Shaping a nanobody against tRNA 2-thiouridine synthesizing protein B

How can one binder cover a greasy helical surface and also satisfy the polar backbone of a neighbouring strand? That is the problem posed by this site on tRNA 2-thiouridine synthesizing protein B from Paraglaciecola. All structures and outcomes here come from computer prediction, and none has been checked by experiment.

Target sequence: MTLHIVTTSPFSNATFKSVFARCSDNDGIVLIQDGVYALNHADVVNQLTRLQQTLGVACFVLADDLIARANQALPATTNTDIIKRINMEDFVELTLNYKTTISW

Starting nanobody: EVQLVESGGGLVQAGGSLRLFCAASGFSSDVFWTAWLRQAPGKRREWVAYIYDDGRTGYADSVRDRFTISRDNAKNTVSLQMNSLKPEDTAIYFCAAFVLPDSDTEEPIENANHWGQGTQVTVSS

Co-folded model of the target and the binder:
């Protein structure tokens, strides 16, 4: 089980394409830094949903980085039930619970 | 060649203080956070305090107002000042660091988290 940590915006580069290609059964994805902007990217959200449904890939977003950007990347009208908001304690615990981590 | 080395552990009486140090070397990538965690015998490992690359800090509720995490960039060290120690603070304390890719590099980093070997803190009543 691998935890993928994604730090860059899908509006800036194609990193998410590489992340999706490398996901396996029961992997995790956590969005930090500019990666939190994935929540405003319809194609990326659709692919995260598909991965959760087909591979059981859990998706997380670091709330500290949403707040730090002073932009609520999670609009109230967006259906993001597939992405769990976590705090820094949860993030540290996630890195402990996966056998491997990859930061992008 | 990445290394984290903890120091400063020992035996102290309740109400006393200790200062732990975490010396980091060999990092070629940006460190996103450095944290202290602890594990008491028979218990799960828990985080204690963290410091972000921009200086923001956080503390577990059990240590808030007693412990202070700080970073000395000149010495490439992170320290944990532990005051008003209680027997329940007895544990092995681990330093951990999490790294991210350099902004000029698009290669992912495998095994992005790094750990020290731990240092024992024992608080007697």
């Amino acid at each position: 089980m691998t935890l993928h940590i994604v730090t860059t915006s899908p509006f800036s580069n194609a990193t998410f394409k590489s992340v999706f290609a490398r996901c396996s059964d029961n992997d995790g994805i956590v969005l930090i830094q500019d990666g939190v902007y994935a929540l405003n990217h319809a194609d990326v959200v659709n692919q995260l949903t598909r991965l959760q449904q087909t591979l059981g890939v859990a998706c997380f977003v670091l709330a500290d980085d949403l707040i730090a950007r002073a932009n609520q990347a999670l609009p109230a009208t967006t259906n993001t039930d597939i992405i769990k908001r976590i705090n820094m304690e949860d993030f540290v615990e996630l890195t402990l619970n996966y056998k491997t981590t990859i930061s992008w | 060649e990445v290394q984290l080395v903890e120091s400063g552990g020992g035996l102290v009486q309740a109400g006393g203080s200790l200062r732990l140090f975490c010396a980091a070397s060999g990092f070629s990538s940006d460190v996103f956070w450095t944290a202290w965690l602890r594990q008491a015998p028979g218990k799960r490992r828990e985080w204690v305090a963290y410091i972000y690359d921009d200086g923001r800090t956080g503390y577990a509720d059990s240590v808030r107002d007693r412990f202070t995490i700080s970073r000395d960039n000149a010495k490439n060290t992170v320290s944990l000042q532990m005051n008003s120690l209680k027997p329940e603070d007895t544990a092995i304390y681990f330093c951990a660091a999490f790294v991210l890719p350099d902004s000029d590099t698009e290669e992912p980093i495998e095994n992005a988290n790094h750990w020290g070997q731990g240092t024992q803190v024992t608080v007697s009543s």

Residues are numbered sequentially along each chain, not by an antibody scheme. Every replacement is in the binder, and each variant is built on and compared with the current lead, initially the starting nanobody.

1. In CDR1, Phe32 rests against target Ile32, Gln33 and Phe91, while Tyr50 in CDR2 meets target Met88. What do F32S and Y50H do? Result: predicted affinity is about the same, so the lead stays. His50 still meets Met88, but Ser32 has no lasting partner. The contacts do not explain why that loss is tolerated.

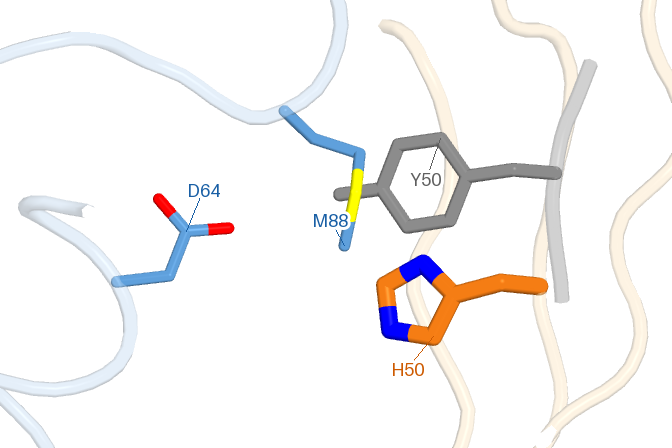
Y50H near target Asp64 and Met88, with the old side chain gray, the new one orange and target residues blue. Only one of the repeated predictions is pictured each time, with dashes for its possible hydrogen bonds; the text goes by what most predictions agree on, which may be fewer bonds.

2. In CDR3, Asn111 pairs backbone to backbone with target Thr101, and Asn113 hydrogen bonds to the same residue. How do N111V and N113H fare? Result: predicted affinity holds level, and neither is kept. Val111 preserves the pairing, and His113 reaches target Thr95 and Leu96. Losses elsewhere, including the salt bridge from binder Glu110 to target Arg22, may offset these gains.

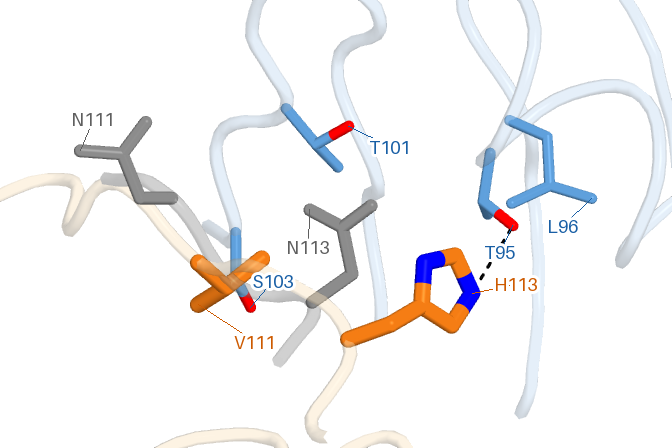
N113H and N111V with target Thr95, Leu96, Thr101 and Ser103.

3. Trp33 in CDR1 covers target Met88, Phe91 and Val92, and Phe98 in CDR3 touches target Ile5, Phe91 and Thr95. What if W33I and F98G remove both aromatics? Result: there is no clear change in predicted affinity, and the lead stands. Ile33 only grazes the helix, and Gly98 makes no stable contact. At least one of these aromatics may contribute less than its size suggests.

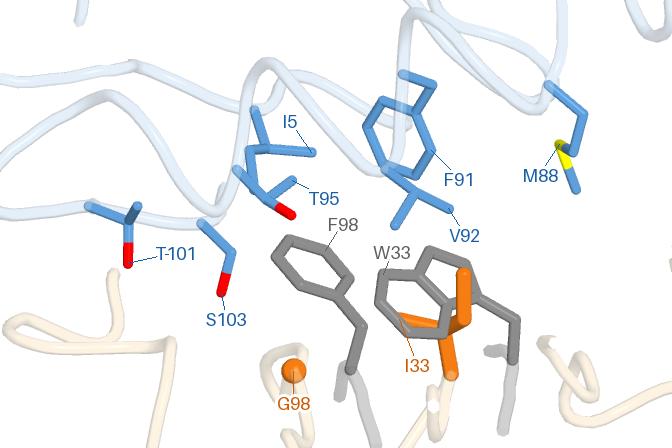
W33I and F98G with target Ile5, Met88, Phe91, Val92 and Thr95.

4. In CDR3, Leu100 lies against target Thr7 and Ile32, and Ile109 pairs with the backbone of target Ser103. What follows from L100Y and I109V? Result: predicted affinity hardly moves, and both are set aside. Tyr100 touches target Gln33 instead, while Val109 retains the pairing.

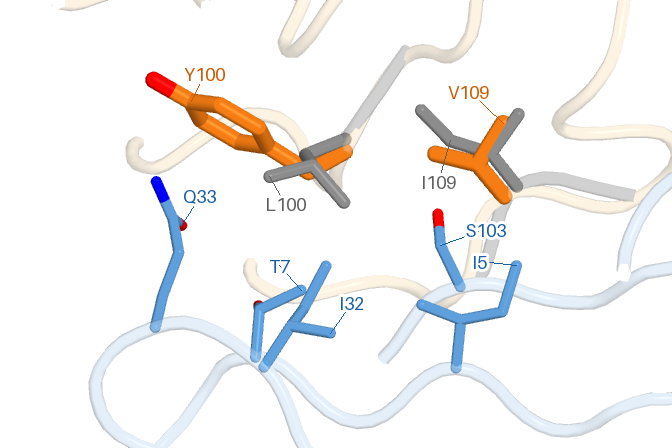
L100Y and I109V with target Thr7, Ile32, Gln33 and Ser103.

5. The backbone of Ala112 in CDR3 hydrogen bonds to target Thr101. What does A112H bring? Result: predicted affinity is similar, so alanine stays. His112 merely brushes target Lys99 and Thr101, and the salt bridge to target Arg22 disappears. New hydrogen bonds from binder Asn111 to target Thr101 and Ser103 may compensate.

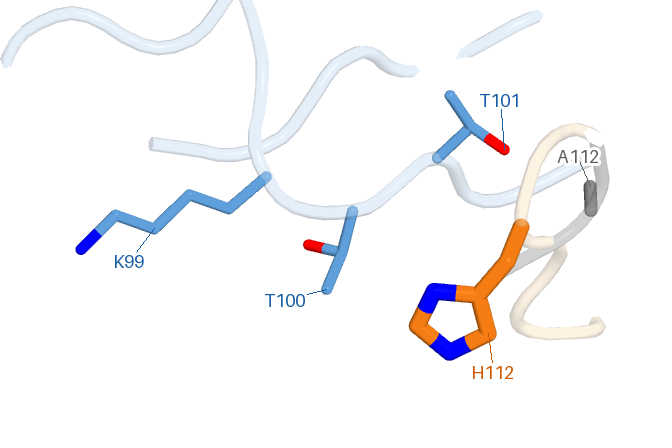
A112H near target Lys99, Thr100 and Thr101, with the old binder laid onto the new pose.

6. Binder Phe98 sits among target Ile5, Phe91 and Thr95, and binder Ile109 pairs with target Ser103. How about adding hydroxyls with F98Y and I109T? Result: the lead remains, with predicted affinity essentially unchanged. Thr109 keeps the pairing. Tyr98 hydrogen bonds to Ser103 as binder Val99 loses its own bond there, possibly an even trade.

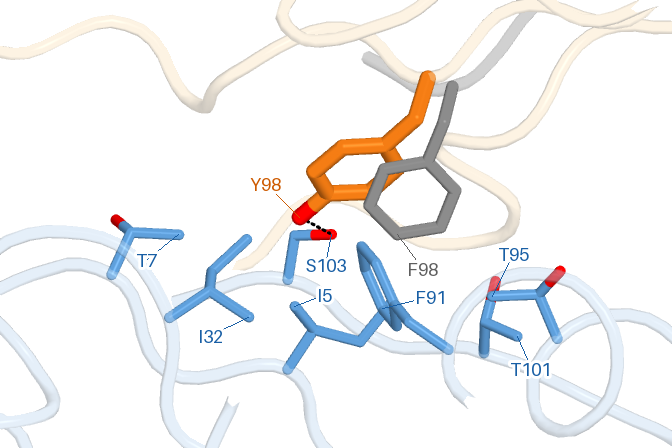
F98Y with target Ile5, Phe91, Thr95 and Ser103.

7. Tyr52 in CDR2 leans on target Met88, and binder Asn111 pairs with target Thr101. What comes of Y52N and N111V? Result: predicted affinity stays flat, and neither carries forward. Asn52 loses steady contact. Val111 again holds the pairing, as expected of a bond between main-chain atoms.

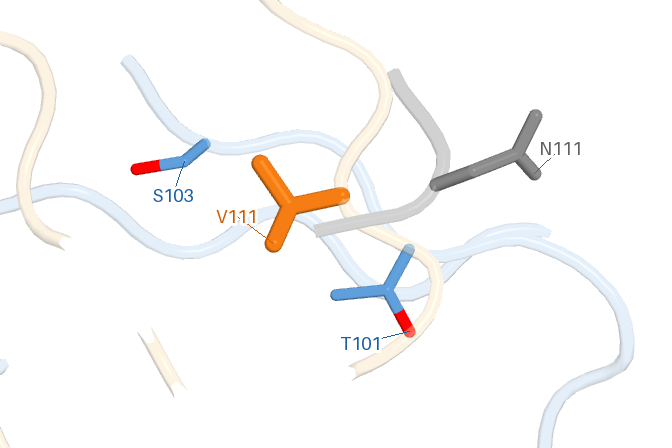
N111V with target Thr101 and Ser103.

8. Binder Ile109 holds target Ser103 through its backbone. What does I109V do alone? Result: it leaves predicted affinity, and the lead, as they were. The bond persists, so the extra carbon of isoleucine appears dispensable.

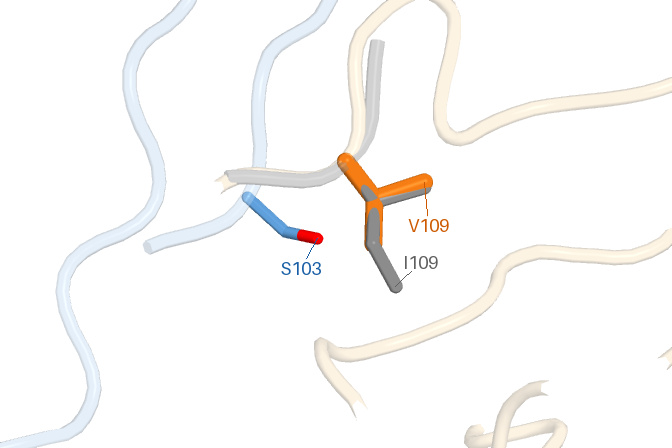
I109V beside target Ser103.

9. Thr105 in CDR3 has no regular partner on the target. What if T105D joins I109V, at the position paired with target Ser103? Result: predicted affinity shows no real shift, and the pair is dropped. Val109 still pairs, and Asp105 stays out of contact, which probably explains why its charge matters little.

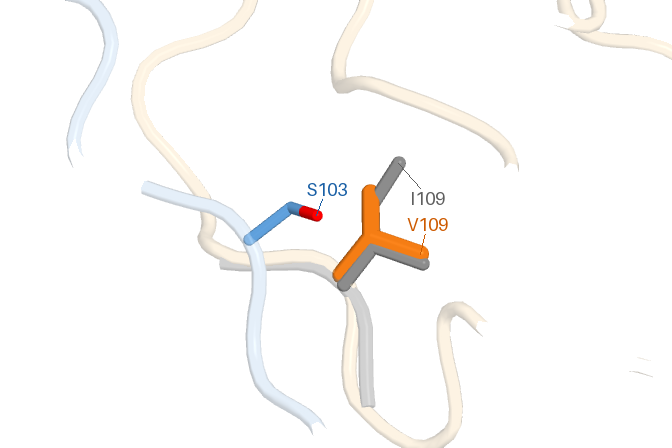
I109V and target Ser103 in this variant.

10. The backbone of Val99 in CDR3 bonds to target Ser103, and binder Asn113 bonds to target Thr101. Where do V99L and N113H take the design? Result: predicted affinity is comparable, and the lead is retained. Leu99 keeps the backbone bond, while His113 only skims target Thr95 and Thr101, suggesting that asparagine is not essential there.

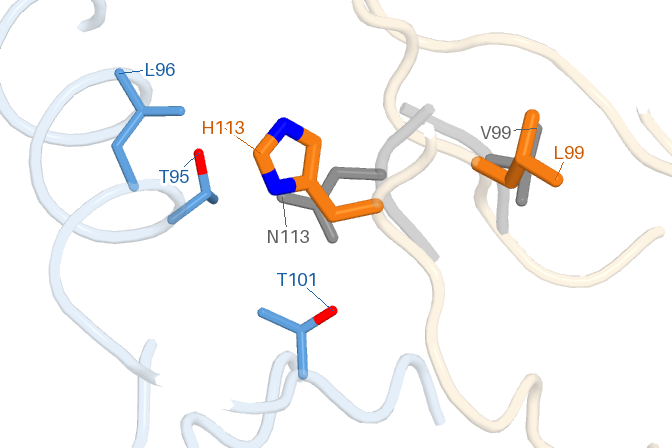
N113H and V99L with target Thr95, Leu96 and Thr101.

11. Arg56 in CDR2 lies just within reach of target Asp64. What happens when R56N removes its charge? Result: predicted affinity is steady, and arginine stays. Asn56 finds no lasting contact, and so marginal an interaction probably leaves little to lose.

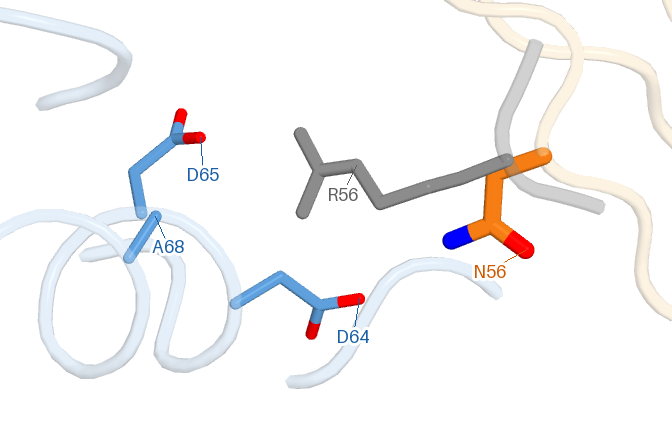
R56N near target Asp64, Asp65 and Ala68.

12. Binder Phe32 contacts target Ile32, Gln33 and Phe91, and Pro101 in CDR3 rests on target Ser103 and Trp104. What is the effect of F32I with P101D? Result: predicted affinity decreases, and the variant is rejected. The complex cannot be modelled reliably, so its contacts are unknown. Trading a rigid proline for a charge may unsettle the loop, but either replacement could be responsible.

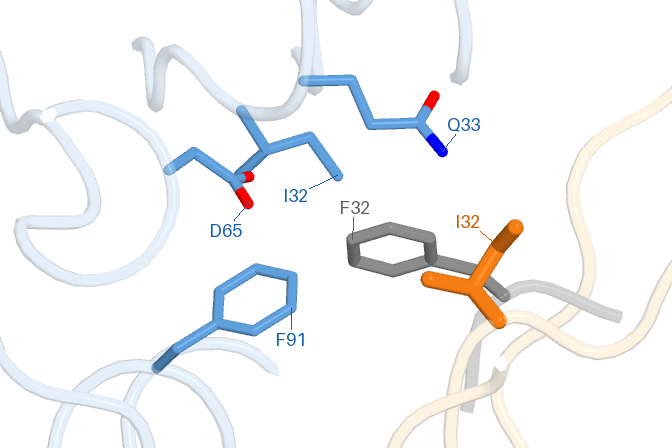
F32I with target Ile32, Gln33, Asp65 and Phe91.

13. The ring of binder Phe98 spans target Ile5, Phe91 and Thr95. What does F98L do? Result: predicted affinity increases greatly, and this variant becomes the current lead. Leu98 contacts Ile5 and Phe91 but leaves Thr95, so added contact is not the explanation. Leucine may fit between strand and helix more comfortably than an aromatic ring, while supplying packing that glycine cannot.

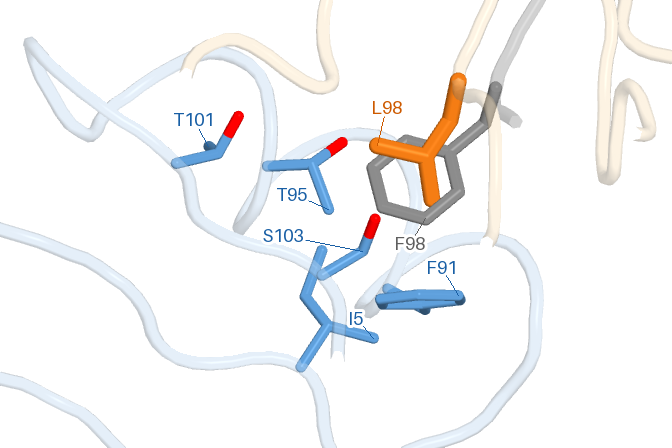
F98L with target Ile5, Phe91, Thr95, Thr101 and Ser103.

14. In the current lead, Tyr52 touches target Met88 and Phe91 and bonds to the Met88 backbone. Binder Arg56 also touches Met88 and forms a salt bridge with target Asp64. How do Y52W and R56F compare? Result: the pair decreases predicted affinity and is discarded. Both new rings meet Met88, but the hydrogen bond and salt bridge vanish, and binder Phe32 leaves Phe91. Any of these losses could contribute.

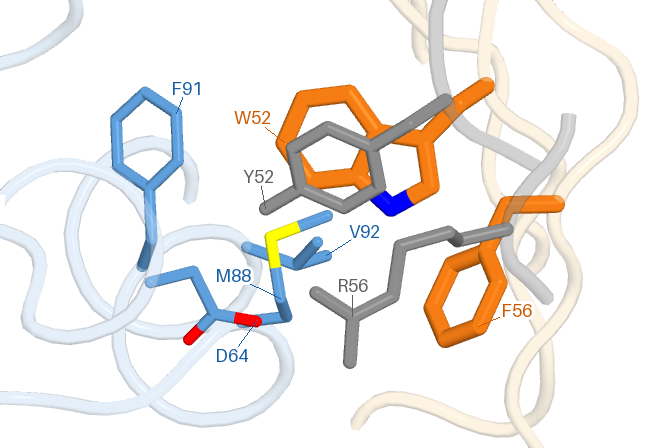
Y52W and R56F with target Asp64, Met88, Phe91 and Val92.

15. Binder Leu100 still nestles against target Thr7 and Ile32. What does L100Y do on this lead? Result: predicted affinity decreases, so leucine stays. Tyr100 makes only glancing contact with target Thr7, Gln33 and Ser103. Since variant 4 tolerates tyrosine, the value of leucine's packing seems to depend on its surroundings, perhaps on nearby binder Leu98.

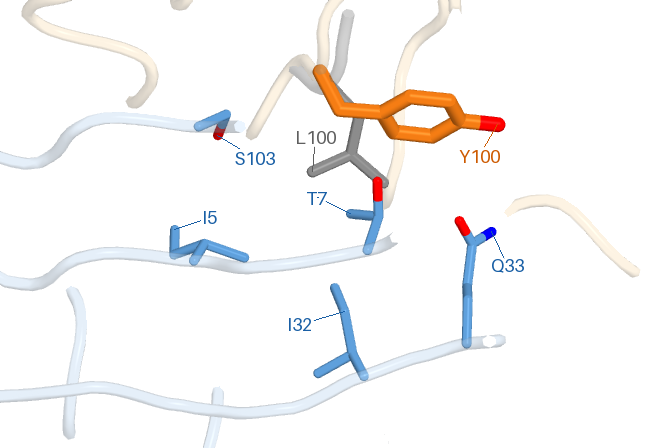
L100Y with target Thr7, Ile32, Gln33 and Ser103.

16. In CDR2, Tyr50 now covers target Met88, Glu89 and Val92, while Asp53 grazes target Gln33. What about Y50R with D53E? Result: predicted affinity decreases sharply, and neither is kept. Glu53 remains peripheral. Arg50 gains a salt bridge to target Asp64 and keeps Met88, but gives up Glu89 and Val92, and other helix contacts shift. The added charge pairing apparently cannot repay the disturbed packing.

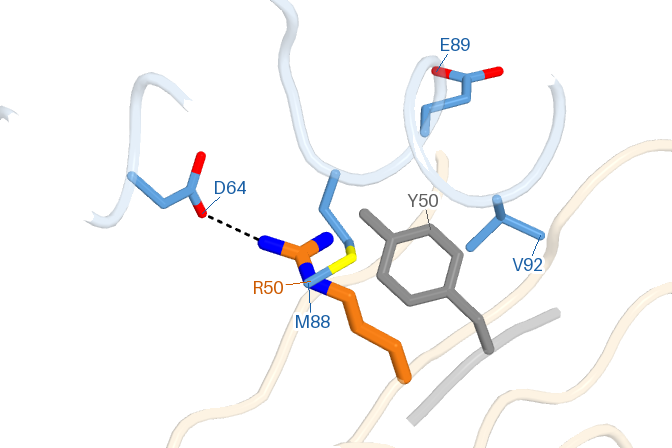
Y50R with target Asp64, Met88, Glu89 and Val92.

17. Binder Ala112 and Asn113 both bond to target Thr101 through their backbones, and Asn113 also bonds to the backbone of target Thr95. What do A112S and N113L yield? Result: predicted affinity increases, and both enter the current lead. The bonds to Thr101 survive, although the one to Thr95 goes. Ser112 adds hydrogen bonds to target Thr101 and Ser103. Its small hydroxyl plausibly suits this polar strand, but neither replacement is tested alone.

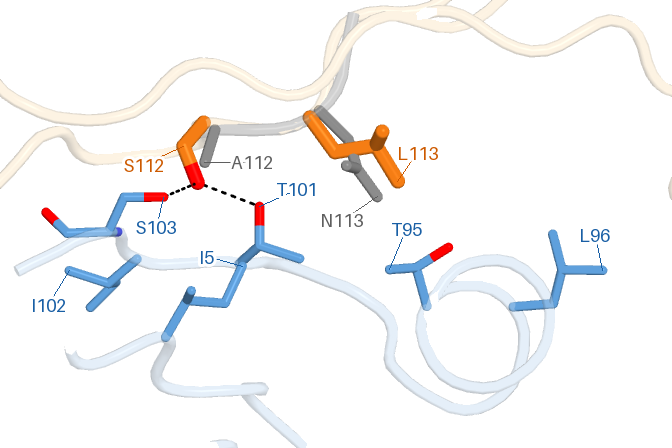
A112S and N113L with target Thr95, Leu96, Thr101 and Ser103.

18. Binder Trp33 lies across target Phe91, Val92 and Thr95, and binder Tyr52 touches target Met88 and bonds to its backbone. How does the design respond to W33Y and Y52L? Result: an increase in predicted affinity makes this the current lead. Tyr33 keeps the packing and adds a hydrogen bond to Thr95. Leu52 holds Met88 without the backbone bond, binder Phe32 joins it there, and binder Leu113 reaches target Leu96. The pair may seat the binder better on the helix.

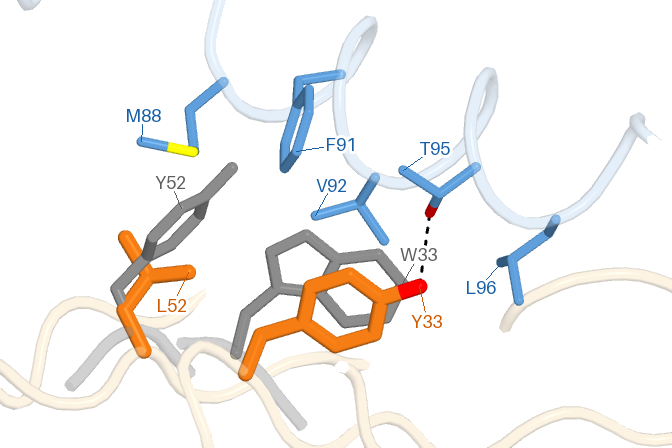
W33Y and Y52L with target Met88, Phe91, Val92, Thr95 and Leu96.

19. Binder Tyr33 engages target Phe91, Val92 and Thr95, and binder Ile109 pairs with target Ser103. What follows from Y33L and I109A? Result: predicted affinity decreases, and the lead stands. Ala109 keeps the pairing, whereas Leu33 retains only Phe91. Lost reach along the helix is a likely cause, though alanine may contribute, and variant 3 tolerates a smaller residue at position 33 in a different setting.

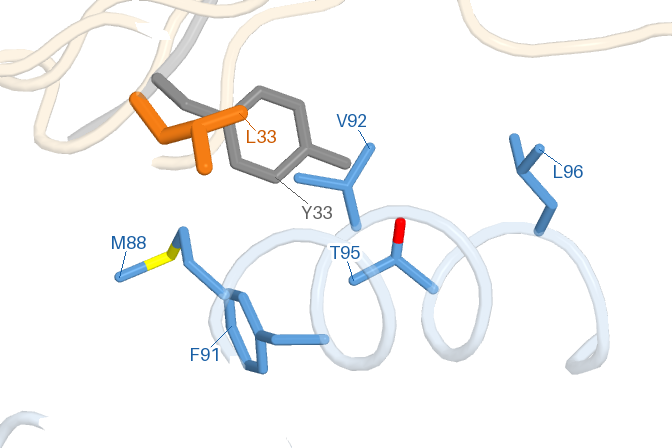
Y33L with target Met88, Phe91, Val92, Thr95 and Leu96.

The best design overall is variant 18, which carries W33Y, Y52L, F98L, A112S and N113L. Its modelled interface is confident, and its predicted affinity is far above that of the start.

Final sequence: EVQLVESGGGLVQAGGSLRLFCAASGFSSDVFYTAWLRQAPGKRREWVAYILDDGRTGYADSVRDRFTISRDNAKNTVSLQMNSLKPEDTAIYFCAALVLPDSDTEEPIENSLHWGQGTQVTVSS

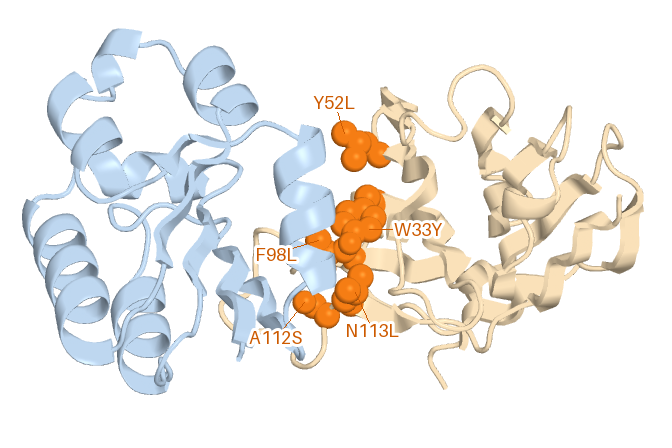
The final complex, with the target pale blue, the binder pale orange and side chains that differ from the start as orange spheres.

What does this target want? The predictions most clearly favor a medium-sized aliphatic side chain, leucine, at binder position 98 against target Ile5 and Phe91. With that in place, they prefer leucine to tyrosine at 100. Along the helix, they favor binder Tyr33, which both packs and hydrogen bonds, together with Leu52, while retaining aromatic Phe32 and Tyr50 and a positive Arg56 opposite target Asp64.

Along the strand, binder positions 99, 109 and 111 work through their backbones and accept some side-chain variation, while small, polar Ser112 is favored in combination with Leu113. The predictions discourage bulky aromatics at 52 and 56 together, arginine at 50 with glutamate at 53, isoleucine at 32 with aspartate at 101, and trimming Tyr33 and Ile109 at once.